The target was an HxlR family transcriptional regulator from Actinomycetes.

Target sequence: MAVLERLCEQPERFNELRRDIPPITQKPLAATLRRLERNGIVERTVLSTRPVAVEYRITPLGKTLRTPVDALLGWIDDHAAAMAHARAAFDDGSATAPDR

Starting binder: SNRRIAFILALLVIDLLLAYENGEIDLDNEEWEVKENPPPEEKHIYAFARKYNDLKEVVKNGGSPKEVAKAAFEALEEAAKVARQ

The two are predicted to dock like this:
């Protein structure tokens, strides 16, 4: 939450995000933040104009995603092995129980 | 925390899914960094990056809903592993 709550377009903020998510790069991040803003999930606030500094914060709408996301990721983690086994059995041509 | 990181990764997937559903395909060609032998503590984040790049490519190429759903699920599997670390 804090990472998204205080994101700025300044290089210092990008480096802070990179410590947590090393593969991220600046151009795809900027594009993502603009789309999330357009969808109402984050909001952009101008902190200063000389020099330009902006902040992205998760909106109340965006915060509603926490519970369903946590539930989905938890379910995936709990059942990933069972699903991988079922897929392998189906692809082997022996799957006869699609409700597993 | 790893749970916060996993939530951010899930938002990145949700962003691409919303772009697909809205027909708002971003044309940028930038990819996330990939590593073949990342440090063990970064293993799942770099695995996520590969799956995220795959999903982005499927969305950019106008993939079927089935292809998009599969790529998104594979990325979310890696995000779930990050949450567990």
């Amino acid at each position: 939450m804090a990472v998204l709550e205080r994101l700025c377009e300044q290089p210092e903020r990008f480096n802070e995000l990179r410590r947590d998510i090393p593969p991220i790069t600046q151009k795809p991040l900027a594009a993502t933040l603009r789309r999330l803003e357009r969808n109402g999930i984050v909001e952009r606030t101008v902190l200063s104009t000389r020099p330009v500094a902006v902040e992205y914060r998760i909106t109340p709408l965006g915060k509603t995603l926490r519970t369903p996301v946590d539930a989905l990721l938890g379910w995936i983690d709990d059942h990933a092995a069972a699903m991988a086994h079922a897929r392998a059995a189906f692809d082997d041509g022996s799957a006869t129980a699609p409700d597993r | 925390s790893n749970r916060r990181i996993a939530f951010i990764l899930a938002l990145l997937v949700i962003d691409l899914l919303l772009a697909y559903e809205n027909g708002e395909i971003d044309l940028d060609n930038e990819e996330w960094e990939v590593k073949e032998n990342p440090p063990p503590e970064e293993k799942h984040i770099y695995a996520f990056a590969r799956k995220y790049n795959d999903l982005k490519e499927v969305v950019k190429n106008g993939g079927s809903p089935k292809e998009v759903a599969k790529a998104a699920f594979e990325a979310l599997e890696e995000a779930a592993k990050v949450a567990r670390q």

All structures were modelled, and every effect on binding was predicted from those models rather than measured.

## Round 1: F7Y+R84N

F7Y+R84N ranked worse than the starting design, which remained the parent. In helix 1, binder Phe7 had rested against target Leu65, Arg66 and Val69. Tyrosine added a hydrogen bond to the target's Gly62 backbone and traded Leu65 for Glu9. In helix 3, Asn84 reduced a salt bridge with target Asp77 to a hydrogen bond. Either the altered packing or the lost charge could have been responsible.

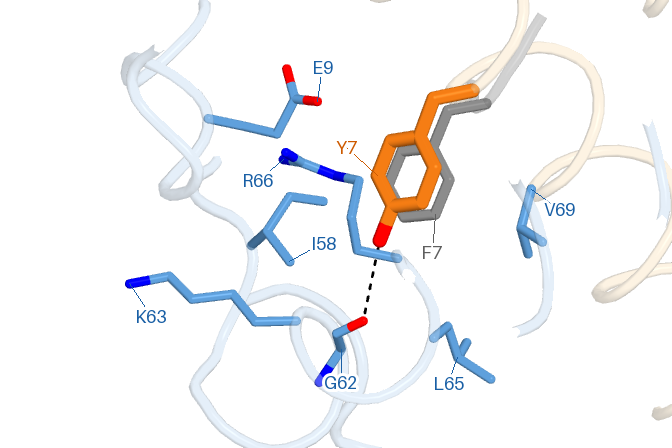
F7Y, with the old side chain in gray, the new one in orange, and target residues including Gly62, Leu65, Arg66 and Val69 in blue. Here and below, any dashes link polar atoms that lie close in one sampled model; only those that persist from model to model count as bonds in the text.

## Round 2: W32F+E42Y

W32F+E42Y left predicted binding about the same and was not kept. In the binder's loop, Phe32 preserved tryptophan's contacts with target Pro23, Ile24 and Pro28 but missed Ile21. In helix 2, Tyr42 lay against target Pro22, which glutamate had only grazed, and hydrogen-bonded to the Arg19 backbone. The loss and gains may have cancelled, or neither mattered much.

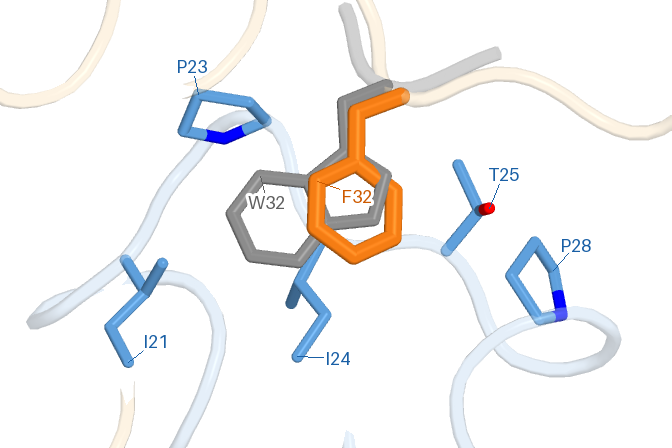
W32F beside target Ile21, Pro23, Ile24 and Pro28.

## Round 3: A6F+V34F

Computed binding went up with A6F+V34F, and this design became the parent. Binder Ala6 had scarcely reached target Leu73, whereas phenylalanine extended from helix 1 onto both Val69 and Leu73. Loop position 34 had no consistent target contact before or after. Covering that hydrophobic patch was therefore the likelier benefit, although the mutations were not tested separately.

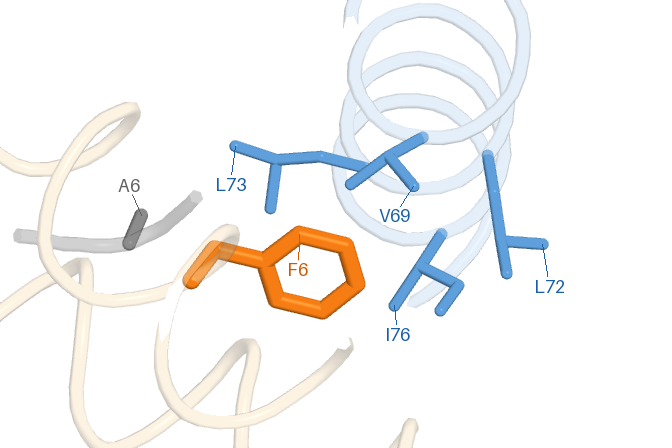
A6F with target Val69, Leu72, Leu73 and Ile76.

## Round 4: E33D+K66E

E33D+K66E was predicted to be harmless but no improvement, so the parent stayed. Binder Asp33 met target Pro23 and formed a backbone-to-backbone hydrogen bond with it, where the parent's Glu33 had no lasting contact. Such a bond needs no particular side chain. Binder position 66, in helix 3, stayed off the target with either charge.

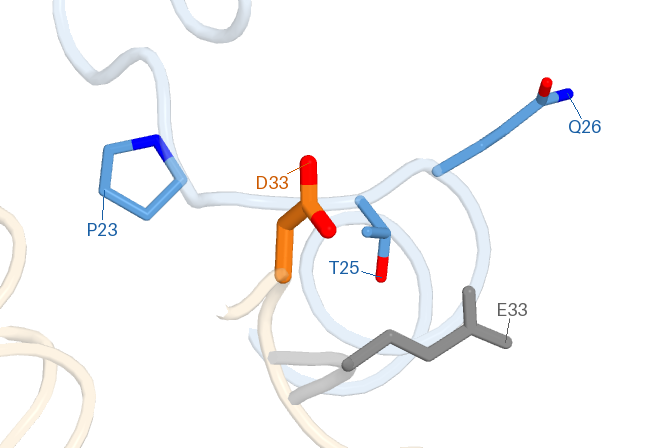
E33D near target Pro23, Thr25 and Gln26.

## Round 5: R3E+L11N

Predicted binding was far weaker with R3E+L11N, and the pair was dropped. Binder Arg3 had formed a salt bridge with target Asp70, and binder Leu11 had touched target Phe14. The mutant could not be placed reliably, leaving its contacts unknown. Plausibly, glutamate repelled Asp70, or polar asparagine was a poor match for a hydrophobic site.

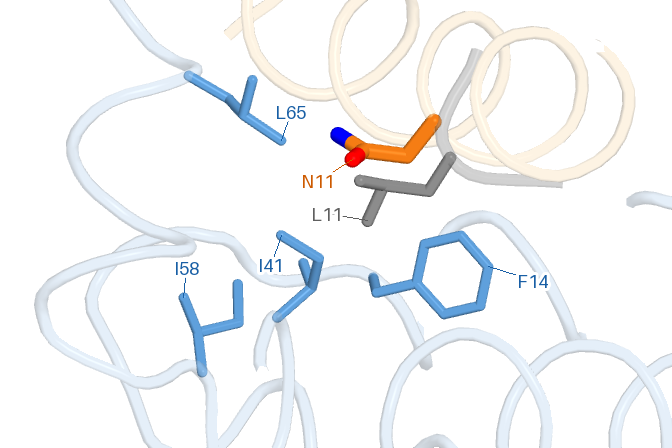
L11N with target Phe14, Ile41, Ile58 and Leu65.

## Round 6: A10S+L12F

A10S+L12F ranked higher and was carried forward. Binder Leu12 had only skimmed target Ile24, Leu29 and Thr32, while the larger phenylalanine settled against them. Ser10 retained alanine's contact with target Val69, and farther along helix 1, Asp15 gained a hydrogen bond to target Thr32. Better filling of a largely nonpolar hollow seemed the main gain, though serine may have contributed.

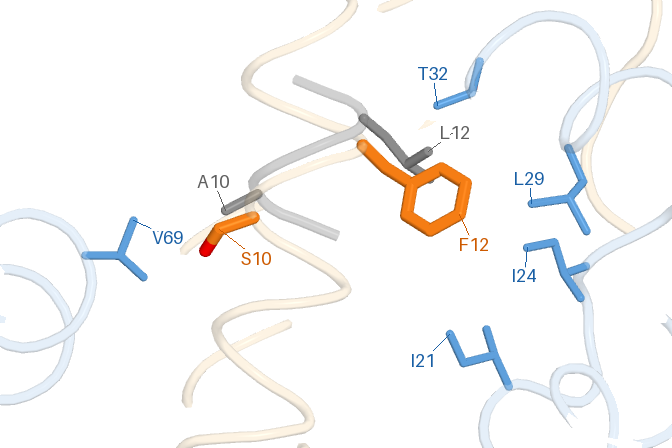
L12F and A10S with target Ile21, Ile24, Leu29, Thr32 and Val69.

## Round 7: F6L+L18I

F6L+L18I was predicted to be very harmful and was discarded. Binder Leu6 held target Leu73 but no longer reached Val69, which binder Ser10 also lost. Binder Leu18 had leaned on target Asn39, whereas isoleucine, branching closer to the backbone, hardly met it. Both replacements were still hydrophobic, suggesting that reach and shape mattered too.

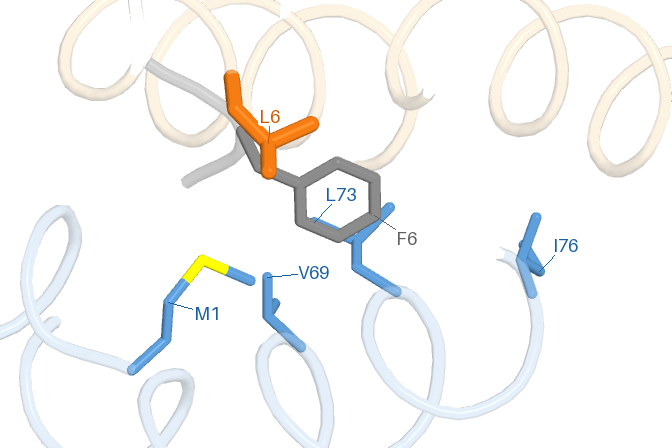
F6L beside target Val69, Leu73 and Ile76.

## Round 8: I8M+E30A

Computed binding went down sharply with I8M+E30A, leaving the parent in place. Binder position 8 switched from target Val3 to Ile21, while its neighbour Leu9 lost Ile21. In the loop, Ala30 still touched target Lys27 and Pro28. Flexible methionine may have disturbed the packing, or an acid near Lys27 may have been useful, but the contacts did not explain so large a drop.

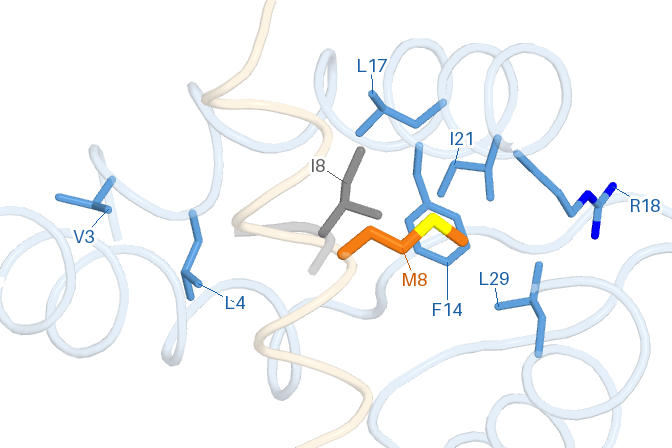
I8M among target Val3, Leu4, Leu17 and Ile21.

## Round 9: F6A+E24D

F6A+E24D ranked lower and was not retained. Returning binder position 6 to alanine gave up target Val69 and left only a faint contact with Leu73. In the loop, Asp24 maintained glutamate's salt bridge to target Arg38. That pointed to the missing ring as the probable cost, in line with rounds 3 and 7.

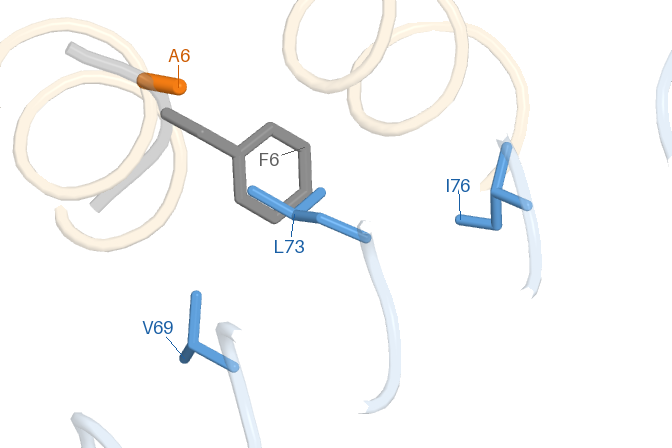
F6A with target Val69, Leu73 and Ile76.

## Round 10: W32M+Y46M

With W32M+Y46M, predicted binding was weaker, and the parent stood. Binder Trp32 and Tyr46 had together covered the target loop from Ile21 to Ile24. Met32 touched only target Thr25 and Pro28, and Met46 merely brushed Ile24. Binder Glu33 also lost its backbone hydrogen bond to target Pro23. Aromatic faces stack well on prolines, a fit that methionine probably could not reproduce.

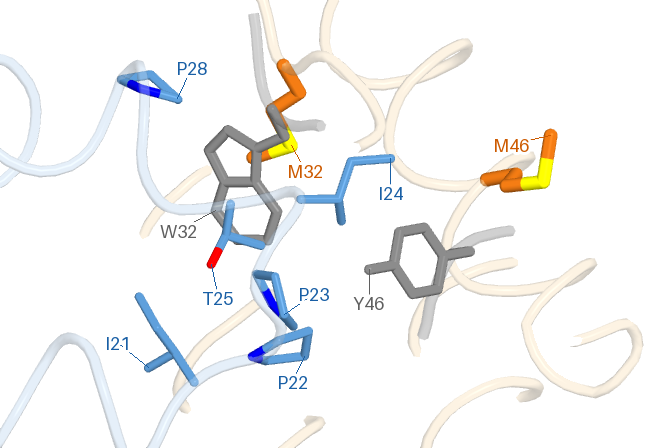
W32M and Y46M around target Pro22, Pro23, Ile24, Thr25 and Pro28.

## Round 11: E42D+E77N

E42D+E77N was predicted to be harmful and was set aside. The shorter Asp42 in binder helix 2 largely withdrew from target Pro22. In helix 3, neutral Asn77 lost glutamate's salt bridge with target Arg87 and only grazed Ile76. Either shortened reach or lost charge pairing could have accounted for the decline.

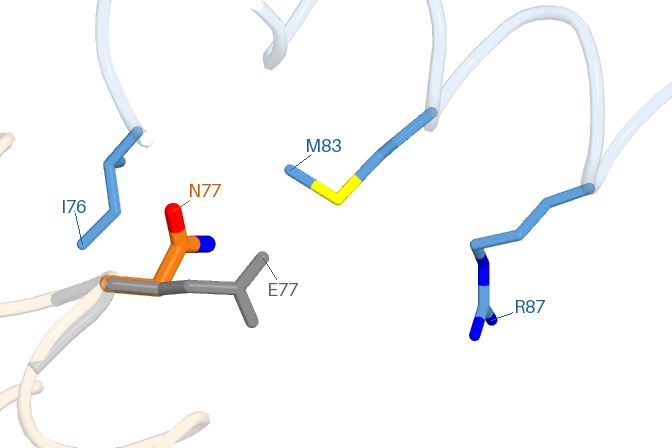
E77N near target Ile76, Met83 and Arg87.

## Round 12: F6A+F7Y

F6A+F7Y ranked worse, so neither mutation was kept. Binder Ala6 again lost target Val69 and most of its hold on Leu73. Binder Tyr7 again hydrogen-bonded to the target's Gly62 backbone and left Leu65, this time touching Ile58. Each mutation had already appeared in a lower-ranked pair, so either could have contributed, and the added hydrogen bond did not rescue the design.

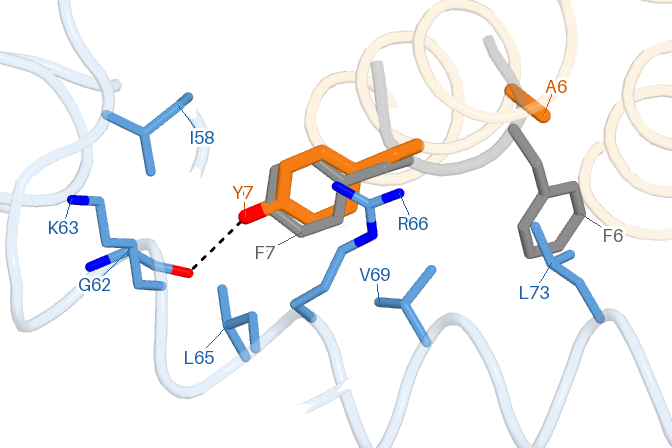
F7Y and F6A with target Ile58, Gly62, Leu65, Val69 and Leu73.

## Round 13: L18E+Y46F

L18E+Y46F ranked far lower than the parent and was dropped. Binder Leu18 had contacted target Asn39, and Tyr46 had covered target Pro22 and Pro23, but no trustworthy arrangement emerged for the mutant. Since phenylalanine preserved the aromatic ring, the stronger suspect was Glu18, whose charge would be costly to bury near target Ile41.

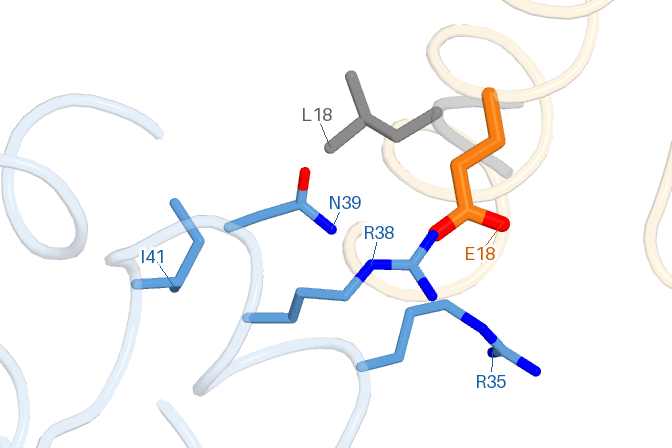
L18E with target Arg35, Arg38, Asn39 and Ile41.

## Round 14: F12I+E24Q

F12I+E24Q sent computed binding down and was not adopted. Binder Ile12 lost the ring's contact with target Leu29 and made only glancing contact with Ile21, Ile24 and Thr32. Uncharged Gln24 in the binder's loop gave up the salt bridge to target Arg38. Packing and charge pairing were lost together, so their costs could not be separated.

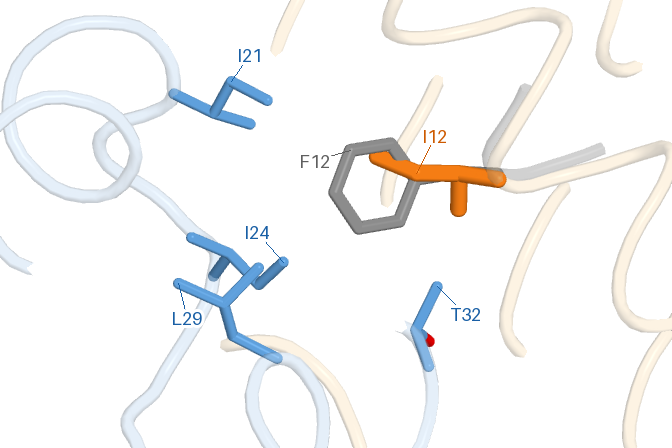
F12I among target Ile21, Ile24, Leu29 and Thr32.

## Round 15: L9A+L76D

Predicted binding was much weaker for L9A+L76D, which was discarded. Binder Ala9 lost leucine's contact with target Ile21. In helix 3, Asp76 put a charge beside target Leu72, where leucine had made light contact. The binder shifted as a whole, with Phe6 leaving target Val69 and Phe7 leaving target Leu65 and Arg66. An acid facing a nonpolar surface may have driven that shift.

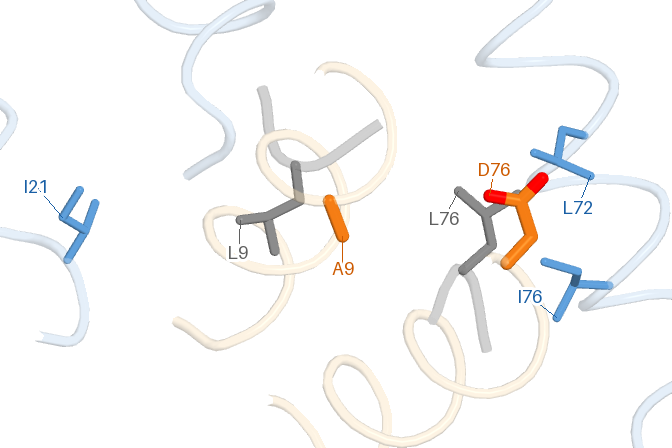
L76D and L9A with target Ile21, Leu72 and Ile76.

## Round 16: I5L+L16E

I5L+L16E ranked far worse, and the parent was unchanged. Binder Leu5 loosened isoleucine's contact with target Ile21. Binder Glu16 formed a salt bridge with target Arg35, which leucine had hardly touched. Binder Asp26 also paired with Arg35, while binder Leu27 lost that arginine and Glu30 lost target Pro28. The new charge pairs may have come at the expense of the binder loop's packing.

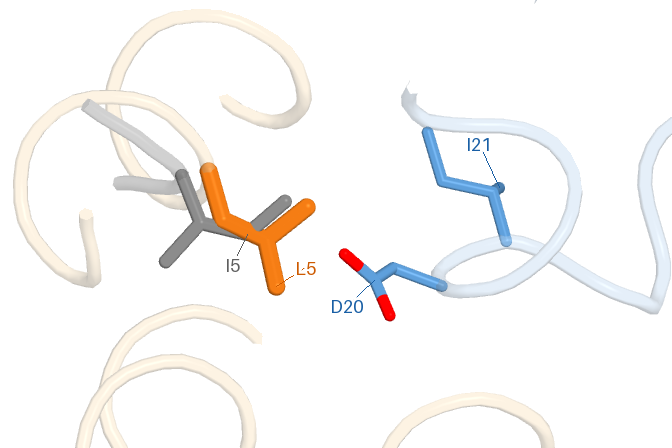
I5L beside target Asp20 and Ile21.

## Round 17: R3K+Y46V

R3K+Y46V lowered computed binding and was not kept. Binder Lys3 lay against target Asp70, which arginine only skimmed in this parent. Val46 lost tyrosine's contacts with target Pro22 and Pro23, and binder Ile45 and Glu33 also lost packing on those prolines. As in round 10, removing the ring at position 46 was a likely cost.

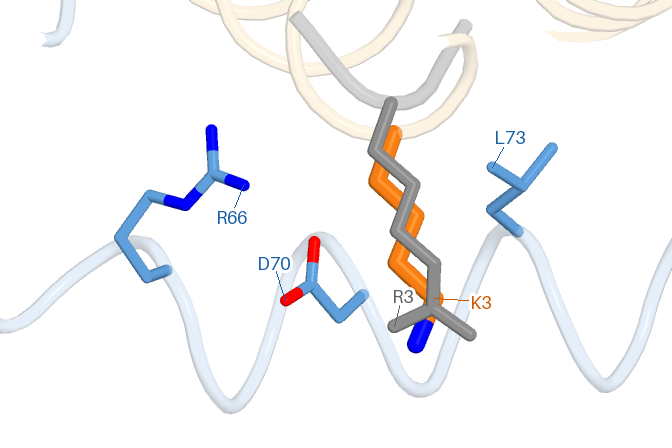
R3K near target Arg66, Asp70 and Leu73.

## Round 18: R3K+R4K

R3K+R4K was predicted to be helpful and became the parent. Binder Lys3 again met target Asp70. Binder Arg4 had paired with target Asp20, whereas Lys4 formed a salt bridge with target Glu9 and lay along Glu5 and Cys8. Binder Ile5 gained target Met1 and Glu5, and Ile8 gained target Leu7. Closer engagement of the target's N-terminal region was the likely benefit, though R4K was never tested alone.

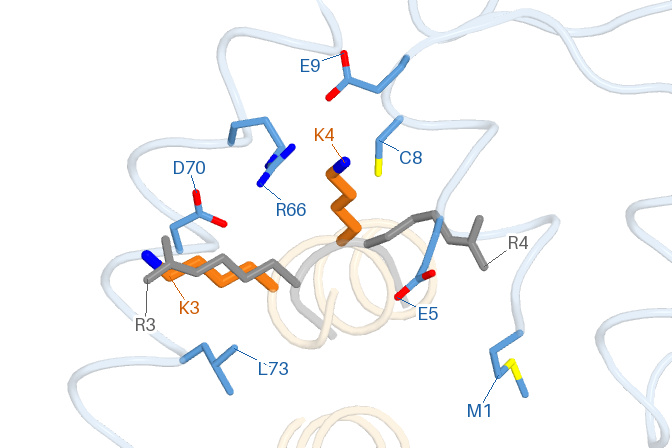
R4K and R3K with target Glu5, Cys8, Glu9 and Asp70.

## Round 19: F7Q+D15Q

Computed binding went down steeply with F7Q+D15Q, and the pair was rejected. Binder Phe7 had nestled among target Ile58, Leu65, Arg66 and Val69. Binder Asp15 had touched target Thr32 and Leu36 and formed a salt bridge with Arg35. The mutant's placement was too uncertain to interpret, but losing a hydrophobic anchor and a charge pair together plausibly unseated helix 1.

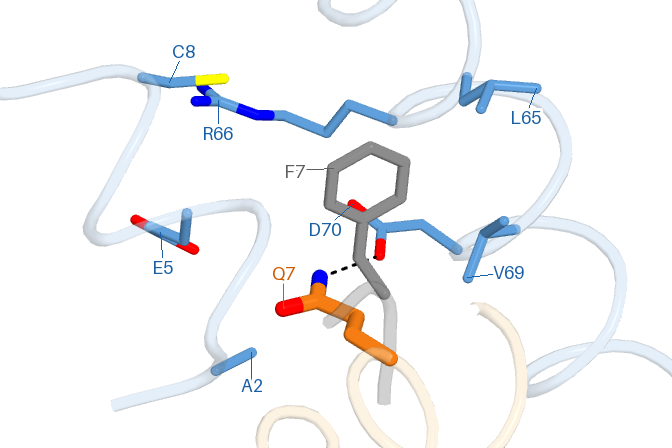
F7Q with target Leu65, Arg66, Val69 and Asp70.

## Final design

The best design came from round 18 and carried R3K+R4K+A6F+A10S+L12F+V34F. It ranked far better than the start, and its interface was predicted with confidence.

Final binder: SNKKIFFILSLFVIDLLLAYENGEIDLDNEEWEFKENPPPEEKHIYAFARKYNDLKEVVKNGGSPKEVAKAAFEALEEAAKVARQ

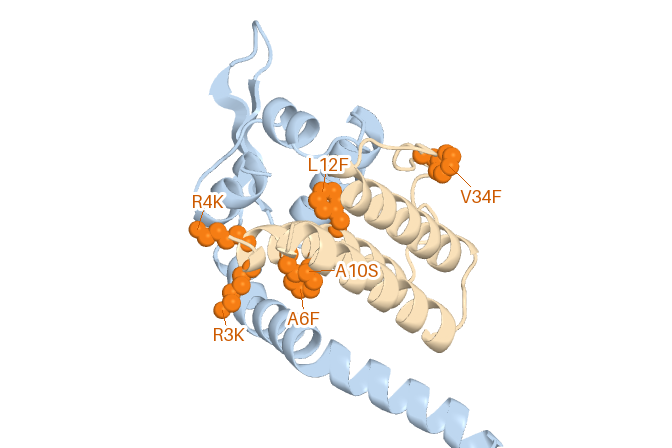
The final complex, with the target in pale blue, the binder in pale orange and side chains that differ from the start as orange spheres.

## What the target wants from a binder

Because mutations came in pairs, the preferences of single positions remained inferences. The predictions favored an aromatic face on binder helix 1: Phe6 on target Val69 and Leu73, Phe7 against target Ile58, Leu65 and Val69, and Phe12 among target Ile24, Leu29 and Thr32. They also favored keeping binder Ile8 and Leu18. The target's proline-containing loop was best covered by rings at binder positions 32 and 46, with phenylalanine apparently tolerated at 32.

Around this core, the favored design paired binder Lys4, Asp15, Glu24 and Arg84 with target Glu9, Arg35, Arg38 and Asp77, respectively, and placed Lys3 against target Asp70.

The predictions disfavored designs that removed the interface rings, put tyrosine at binder position 7, or replaced binder Leu11, Leu16, Leu18 or Leu76 with polar or acidic residues. A new hydrogen bond or salt bridge did not reliably make up for lost hydrophobic packing.